# A minibinder against 3-deoxy-manno-octulosonate cytidylyltransferase

This site asks a binder to cover a largely nonpolar loop while satisfying the amide and charged groups of a neighboring helix. It belongs to 3-deoxy-manno-octulosonate cytidylyltransferase from Saccharophagus degradans.

Target sequence: MNFIVVIPARFASSRLPGKPLADIAGKPMIQWVYERAKLSDASKVIVATDNQQVFDTVKEFGGEVLMTSPKHESGTDRLQEVAQQLGLAKDEIIVNVQGDEPLIPPAVINQVAANIQGNSWASAATLSEPLVESEMVFDPNAVKVVSDVNGAALYFSRAPIPWYRDEYQQPVSQVAPRTDGLVQRHIGIYAYKVNLLNQFVQWPMSALEAVEKLEQLRILSNGKKIHIAPSCELVPGGVDTQADLDRVRAKLKSS

Starting binder: MPKIKLVIPISEEGEISEEVEVDGITVWVFSIYYDKDLGVYKLVAWIQDKDGKLEEHSIEKPELSEEEIEEAVEELKEILEEYGIELVEYEVR

This is the structural model for those sequences.
Amino acid sequence: MNFIVVIPARFASSRLPGKPLADIAGKPMIQWVYERAKLSDASKVIVATDNQQVFDTVKEFGGEVLMTSPKHESGTDRLQEVAQQLGLAKDEIIVNVQGDEPLIPPAVINQVAANIQGNSWASAATLSEPLVESEMVFDPNAVKVVSDVNGAALYFSRAPIPWYRDEYQQPVSQVAPRTDGLVQRHIGIYAYKVNLLNQFVQWPMSALEAVEKLEQLRILSNGKKIHIAPSCELVPGGVDTQADLDRVRAKLKSS
Amino acid sequence: MPKIKLVIPISEEGEISEEVEVDGITVWVFSIYYDKDLGVYKLVAWIQDKDGKLEEHSIEKPELSEEEIEEAVEELKEILEEYGIELVEYEVR
Repeated sequence: MNFIVVIPARFASSRLPGKPLADIAGKPMIQWVYERAKLSDASKVIVATDNQQVFDTVKEFGGEVLMTSPKHESGTDRLQEVAQQLGLAKDEIIVNVQGDEPLIPPAVINQVAANIQGNSWASAATLSEPLVESEMVFDPNAVKVVSDVNGAALYFSRAPIPWYRDEYQQPVSQVAPRTDGLVQRHIGIYAYKVNLLNQFVQWPMSALEAVEKLEQLRILSNGKKIHIAPSCELVPGGVDTQADLDRVRAKLKSS
Repeated sequence: MPKIKLVIPISEEGEISEEVEVDGITVWVFSIYYDKDLGVYKLVAWIQDKDGKLEEHSIEKPELSEEEIEEAVEELKEILEEYGIELVEYEVR
């Protein structure tokens, strides 16, 4: 029912300078994300940054913002700091909305929050989408997920899981598109219980996480469950490159 | 006037190809890419001045001919000179 959206936003980005402050149709990117999140059912939307310029920008457009440590190695650590600064109880829910997703649908934010609330066994919840193209199934940059019948994630991998024993014995160019909905690509939006965040920052990087370069495997490796379901609508890609920024500018200029 | 050299790749997406810091000014130059929505090629640079002000500069050309590439780099050179930086050598690949 009640959940808080936290938008982590660091100034430093290796691929786009000052990314949270990049202008989109007269507003900084972080403002678009903030306003999209405010359209969700969240009881509070708050930006968490390590940079004074980002902080001041959020204050200038009237948003809520917290200064957080520049030493965090991951956005998940930053979320835990926010939970601590706000004094959140261990069963409260945080939805992590990335600061580089100005097109994030509010319904998707609501969905992941409702999913963790509706599945008490889950410490976190995330989303997926069907993956049909054979090239994407074998693309290690597309993360695949498999789940049990209750929606508990069994594993996430850069490998093509599940493995179609017969079909995958041929070159990728000859593999037919997947039409059965069994291949799912992970969509990296999460809801967390605060208790999980508190445990997560105490756990060392897990062996599976290190090999796959997938942070969520730390959760699974420590015996905690992640709920997963297909997203209720298309989740547009975030902004990572200059071309991504141009694409989003074109979309948002007309709105 | 500080002098710099640049290598500017051509790619499918605008990715940072050079990061140069000189006299408190930071310049990020992106690979040349095609903007399919506008139907043009772009050469983009982001420049942060001595006061920390970050500005994006975008140069657009309808084609990727040798002449249009040379014109785009000359425009970039003029932009850099406004920040007190001289582009003395470049390679587009």

All structures and binding outcomes were computed, and none was measured. Each trial was compared with the best design so far, called the parent.

## The binder's sheet and flanking loops

Trial 1 changed binder phenylalanine 30 to tryptophan, leucine 54 to phenylalanine and glutamate 56 to histidine. Phe30 had touched target Leu16, Pro17 and Gln242, and Leu54 had touched Pro17. Glu56 had hydrogen-bonded to target Gln242 and formed a salt bridge with Arg249. The modelled interface deteriorated sharply, leaving no reliable placement. Crowding or loss of the salt bridge may have been responsible.

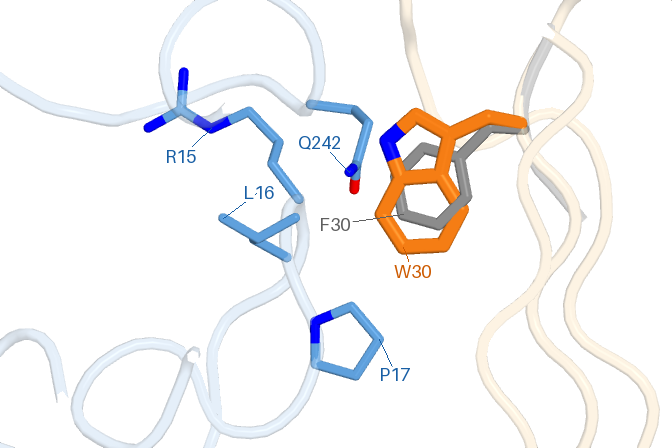
Phenylalanine 30 (gray) to tryptophan (orange), overlaid on the parent's pose, with target Arg15, Leu16, Pro17 and Gln242 (blue). Only one of the repeated predictions is pictured each time, with dashes for its possible hydrogen bonds; the description keeps to bonds found in a majority of the models.

Trial 2 changed phenylalanine 30 to tyrosine, tyrosine 33 to leucine and glutamate 56 to tryptophan. Tyr33 had rested against target Gln242 and Ala243 and hydrogen-bonded to Asp246. The set was predicted to be very harmful. No credible complex emerged, possibly because two polar links to the helix were removed.

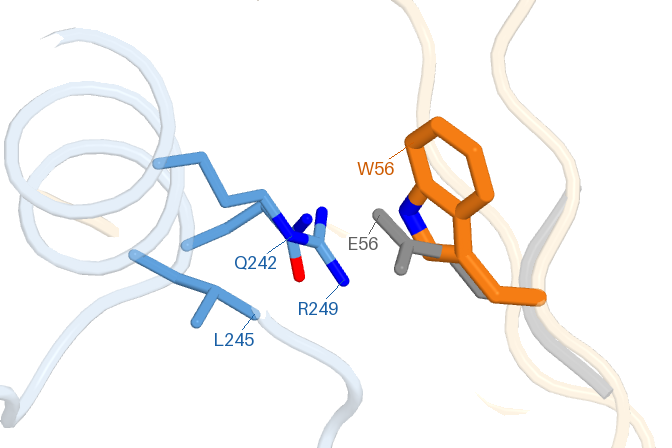
Glutamate 56 to tryptophan, overlaid on the parent's pose, with target Gln242, Leu245 and Arg249.

Trial 3 changed glutamate 13 to leucine, aspartate 37 to tyrosine and leucine 38 to glutamate, all in loops. Glu13 had grazed target Thr241 and Ala243, Asp37 had touched Ala250, and Leu38 had lacked a stable partner. The changes were predicted to strengthen binding and were kept. Tyr37 covered target Asp246, Arg247 and Ala250, Glu38 paired with Lys253, and Leu13 grazed Ala243. Broader helix coverage and the new salt bridge plausibly contributed.

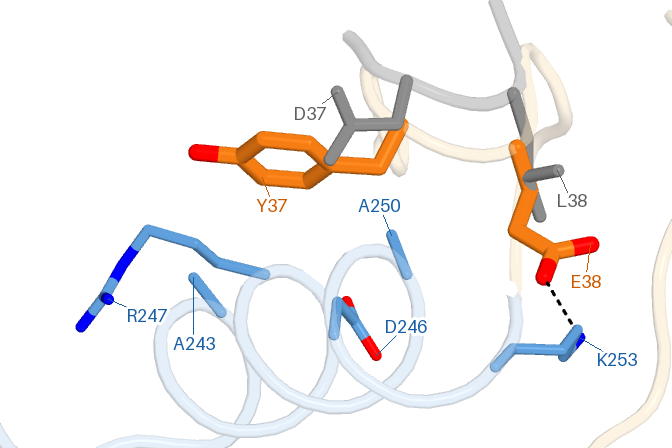
Aspartate 37 to tyrosine and leucine 38 to glutamate, with target Asp246, Arg247, Ala250 and Lys253.

Trial 4 changed glutamine 48 to asparagine, leucine 54 to tyrosine and lysine 61 to arginine, all in strands. Gln48 had brushed target Phe11, Leu54 had contacted Phe11, Pro17 and Gly18, and Lys61 had made no lasting contact. The set was predicted to be harmless but offered no gain, so the parent stayed. Tyr54 added target Leu21 and a hydrogen bond to the Pro17 backbone, contacts that did not explain the flat result.

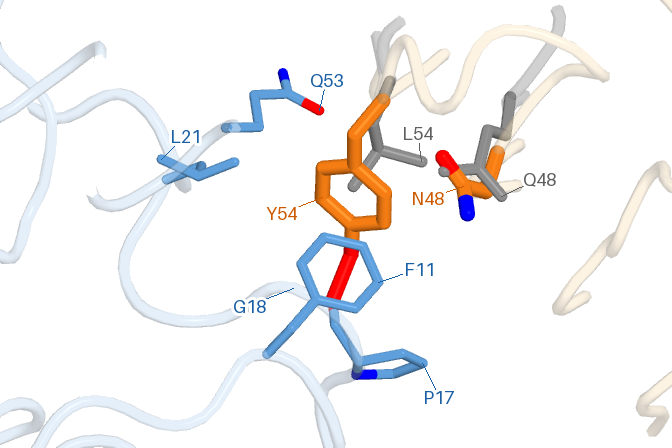
Leucine 54 to tyrosine and glutamine 48 to asparagine, with target Phe11, Pro17, Gly18 and Leu21.

Trial 5 changed leucine 13 to tryptophan, isoleucine 16 to alanine and aspartate 35 to arginine. Ile16, in a loop, had leaned on target Arg15, while Asp35, in a strand, had adjoined the like-charged Asp246. The combination was computed to be highly unfavorable, and its binding mode was uncertain. Lost packing or tryptophan's bulk may have outweighed any relief of repulsion.

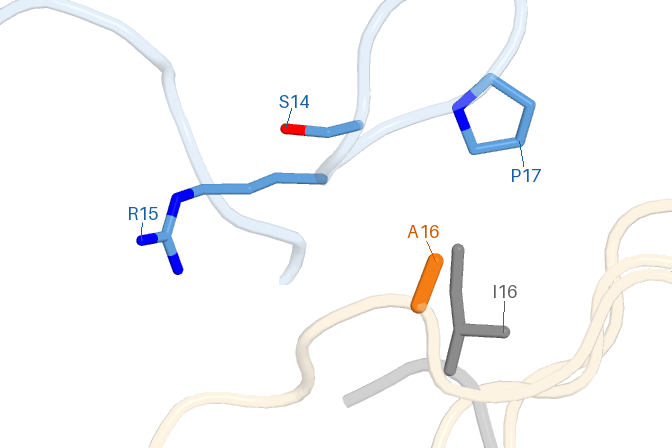
Isoleucine 16 to alanine, with target Ser14, Arg15 and Pro17.

Trial 6 changed isoleucine 16 to histidine, lysine 42 to serine and glutamate 56 to lysine. From the sheet, Lys42 and Glu56 had formed salt bridges with target Asp246 and Arg249, respectively. Binding was predicted to weaken greatly, with no dependable pose. Removing both bridges and placing a positive charge near Arg249 was a likely cause.

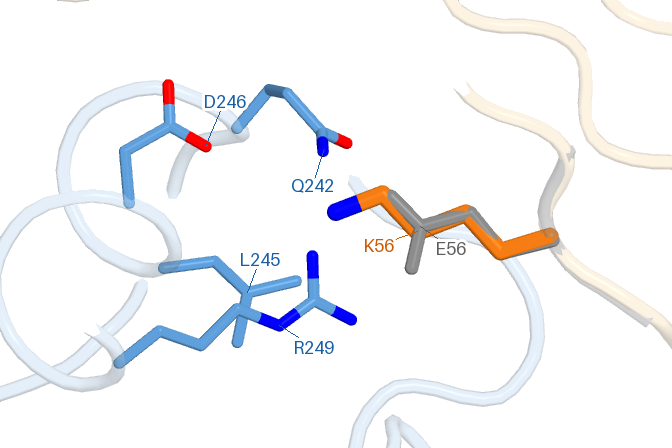
Glutamate 56 to lysine, overlaid on the parent's pose, with target Gln242, Asp246 and Arg249.

## The face over the target's loop and Gln242

Trial 7 changed phenylalanine 30 to valine, leucine 54 to tyrosine and glutamate 68 to methionine. Phe30 had contacted target Leu16 and Gln242, Leu54 had covered the target loop, and helical Glu68 had lacked a partner. The modelled interface improved, and this design became the parent. Val30 touched only Gln242. Tyr54 repeated its trial 4 contacts, and its backbone hydrogen-bonded to target Gln53. Binder Leu13 and Gly14 gained backbone hydrogen bonds to target residues 241–243. Since Tyr54 had brought no net gain earlier, the smaller valine may have let the binder settle, although no change was isolated.

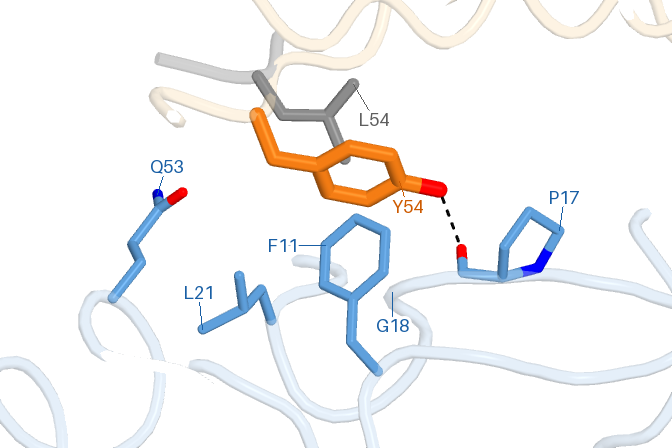
Leucine 54 to tyrosine, with target Phe11, Pro17, Gly18, Leu21 and Gln53.

Trial 8 changed glycine 14 to leucine, tryptophan 28 to phenylalanine and tryptophan 46 to leucine. Gly14 and Trp46 had hydrogen-bonded to target Gln242. From the sheet, Trp46 had also contacted target Leu16, Ala22 and Leu245, and Trp28 had covered Phe11 and Pro17. The changes were predicted to be severely harmful. The binder could not be placed reliably, perhaps because smaller side chains left gaps or the loop needed glycine's flexibility.

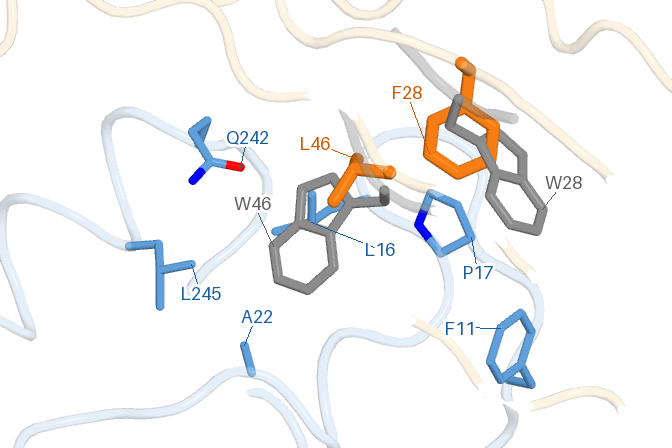
Tryptophan 46 to leucine and tryptophan 28 to phenylalanine, overlaid on the parent's pose, with target Phe11, Pro17, Ala22 and Gln242.

Trial 9 changed proline 9 to glutamate, glutamine 48 to asparagine and lysine 61 to arginine. Of these strand residues, only Gln48 had consistently touched the target, at Phe11. The set was predicted to be helpful and was carried forward. Asn48 merely brushed target Phe11 and Gln53, the other two remained unengaged, and binder Ile16 lost its packing against Arg15. The contacts did not explain the gain.

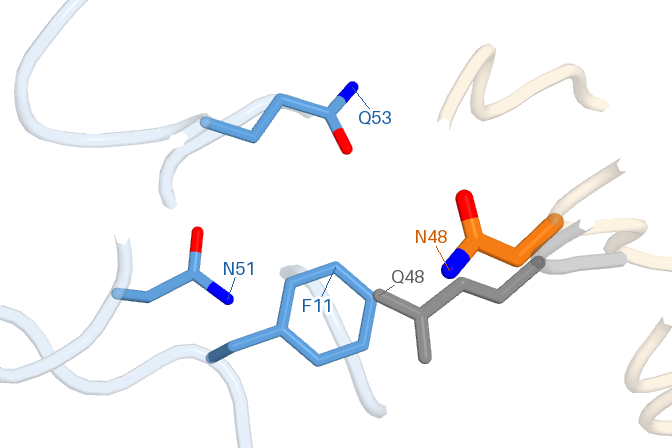
Glutamine 48 to asparagine, with target Phe11, Asn51 and Gln53.

## The target's helix and the loop rim

Trial 10 changed tyrosine 33 to tryptophan, valine 44 to leucine and glutamate 56 to methionine. All three had contacted target Gln242 from the sheet. The modelled interface deteriorated greatly, and no trustworthy pose remained. Crowding around Gln242 and lost polar bonds were plausible causes.

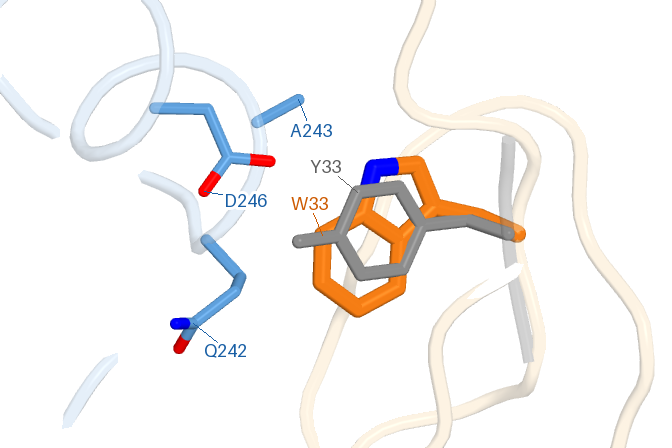
Tyrosine 33 to tryptophan, overlaid on the parent's pose, with target Gln242, Ala243 and Asp246.

Trial 11 changed glycine 14 to glutamine, aspartate 35 to tyrosine and tyrosine 54 to lysine. These had met the target's Gln242 backbone, Asp246 and nonpolar loop, respectively. The result was computed to be strongly unfavorable. The pose was unresolved, possibly reflecting strain at binder position 14 or lost aromatic packing at 54.

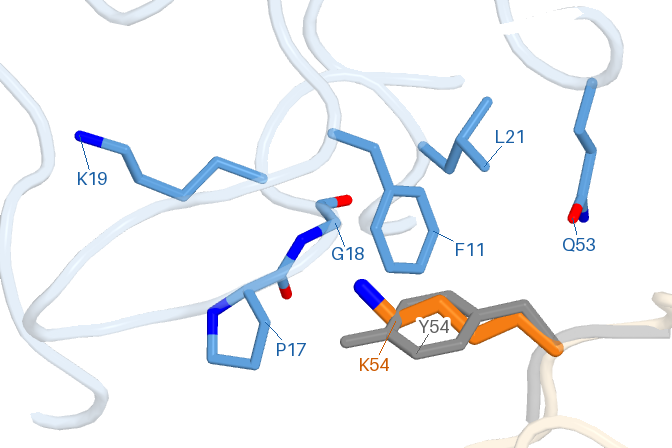
Tyrosine 54 to lysine, overlaid on the parent's pose, with target Phe11, Pro17, Gly18 and Leu21.

Trial 12 changed isoleucine 16 to lysine, asparagine 48 to lysine and lysine 53 to glutamine. Ile16 had rested on target Leu16 and Pro17. The other two had grazed target Gln53, and Asn48 also Phe11. Binding was predicted to weaken markedly. The new glutamine packed against target Gln53, but Lys16 only brushed Arg15 and Lys48 only Phe11. Binder Trp28 lost target Phe11 and Tyr54 lost Leu21, suggesting that eroded nonpolar packing was costly.

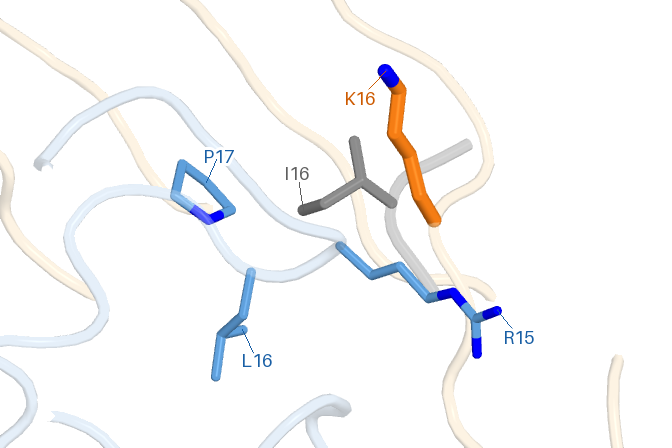
Isoleucine 16 to lysine, with target Arg15, Leu16 and Pro17.

Trial 13 changed tyrosine 33 to arginine, aspartate 35 to tyrosine and tyrosine 37 to arginine. All had touched target Asp246. The set was predicted to be very harmful and gave no convincing complex. Arginines may have been poor substitutes for rings lying along the helix, despite the nearby acid.

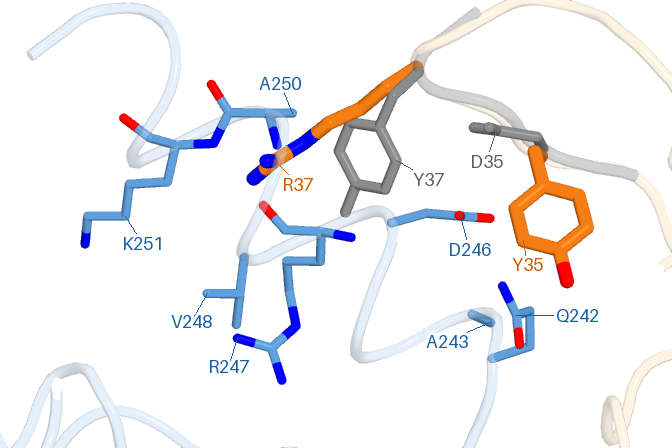
Tyrosine 37 to arginine and aspartate 35 to tyrosine, overlaid on the parent's pose, with target Asp246, Arg247 and Ala250.

Trial 14 changed valine 40 to threonine, tyrosine 54 to tryptophan and valine 73 to isoleucine. Only Tyr54, on the target loop, had made steady contact. The modelled interface deteriorated, though less steeply than in the preceding trial. Trp54 kept tyrosine's contacts and added target Ala22 and Gln53, but binder Trp28 lost Phe11. The larger ring may have disturbed its neighbor, or the other changes may have acted through the fold.

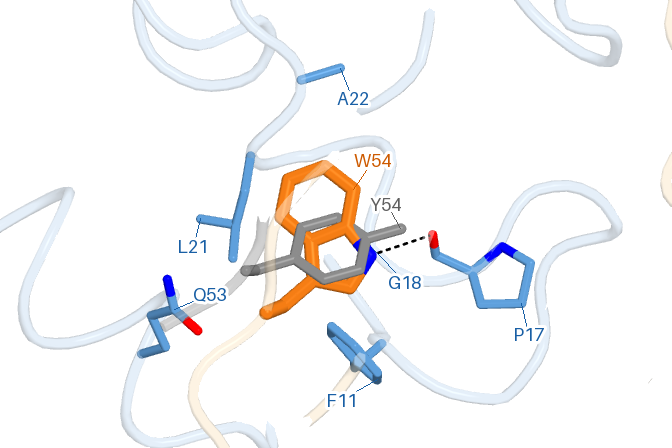
Tyrosine 54 to tryptophan, with target Phe11, Pro17, Leu21, Ala22 and Gln53.

Trial 15 changed leucine 13 to glutamine, tyrosine 33 to glutamate and aspartate 35 to valine. The Leu13 backbone had hydrogen-bonded to target Thr241 and Ala243, and the others had contacted Asp246. The combination was computed to be very unfavorable. Gln13 lost the Ala243 bond, and binder Tyr37 lost target Arg247. Val35 still touched Asp246, but Glu33 now sat near that acid and binder Lys42 near target Arg249, so repulsion probably contributed.

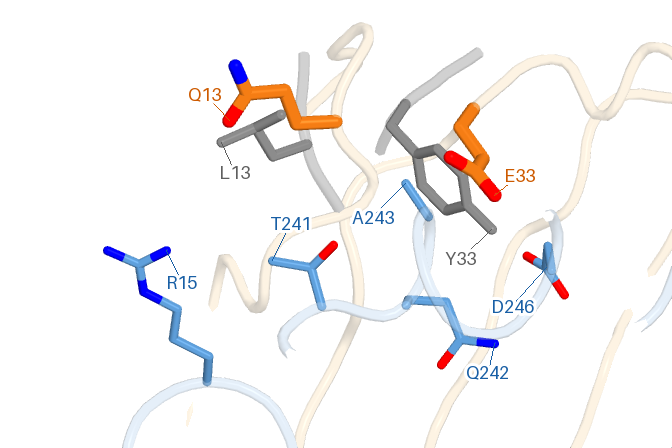
Tyrosine 33 to glutamate and leucine 13 to glutamine, with target Thr241, Gln242, Ala243 and Asp246.

## The whole interface

The best design came from trial 9 and also carried the changes of trials 3 and 7. Its interface was confidently modelled and predicted to be far better than the starting one.

Final binder: MPKIKLVIEISELGEISEEVEVDGITVWVVSIYYDKYEGVYKLVAWINDKDGKYEEHSIERPELSEEMIEEAVEELKEILEEYGIELVEYEVR

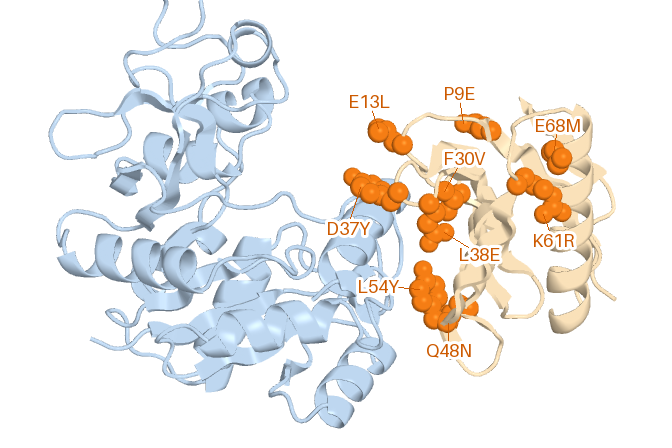
The final complex, with the target pale blue, the binder pale orange and side chains differing from the start as orange spheres.

Against the target's helix, the predictions favored binder Lys42 and Glu56 as charge partners for Asp246 and Arg249, with tyrosines at 33 and 37. Around target Gln242 they favored compact valines at 30 and 44, a hydrogen-bonding Trp46, and backbone bonds from Leu13 and Gly14. Over the target's loop they favored nonpolar Ile16 and aromatic Trp28 and Tyr54.

They disfavored designs that replaced binder Gly14, Ile16, Tyr33 or Glu56, shrank the tryptophans, or enlarged positions 30 or 44. No design replacing Asp35 was predicted to help, despite its like-charged neighbor. Because changes always came in groups, these preferences remain inferences for any single position.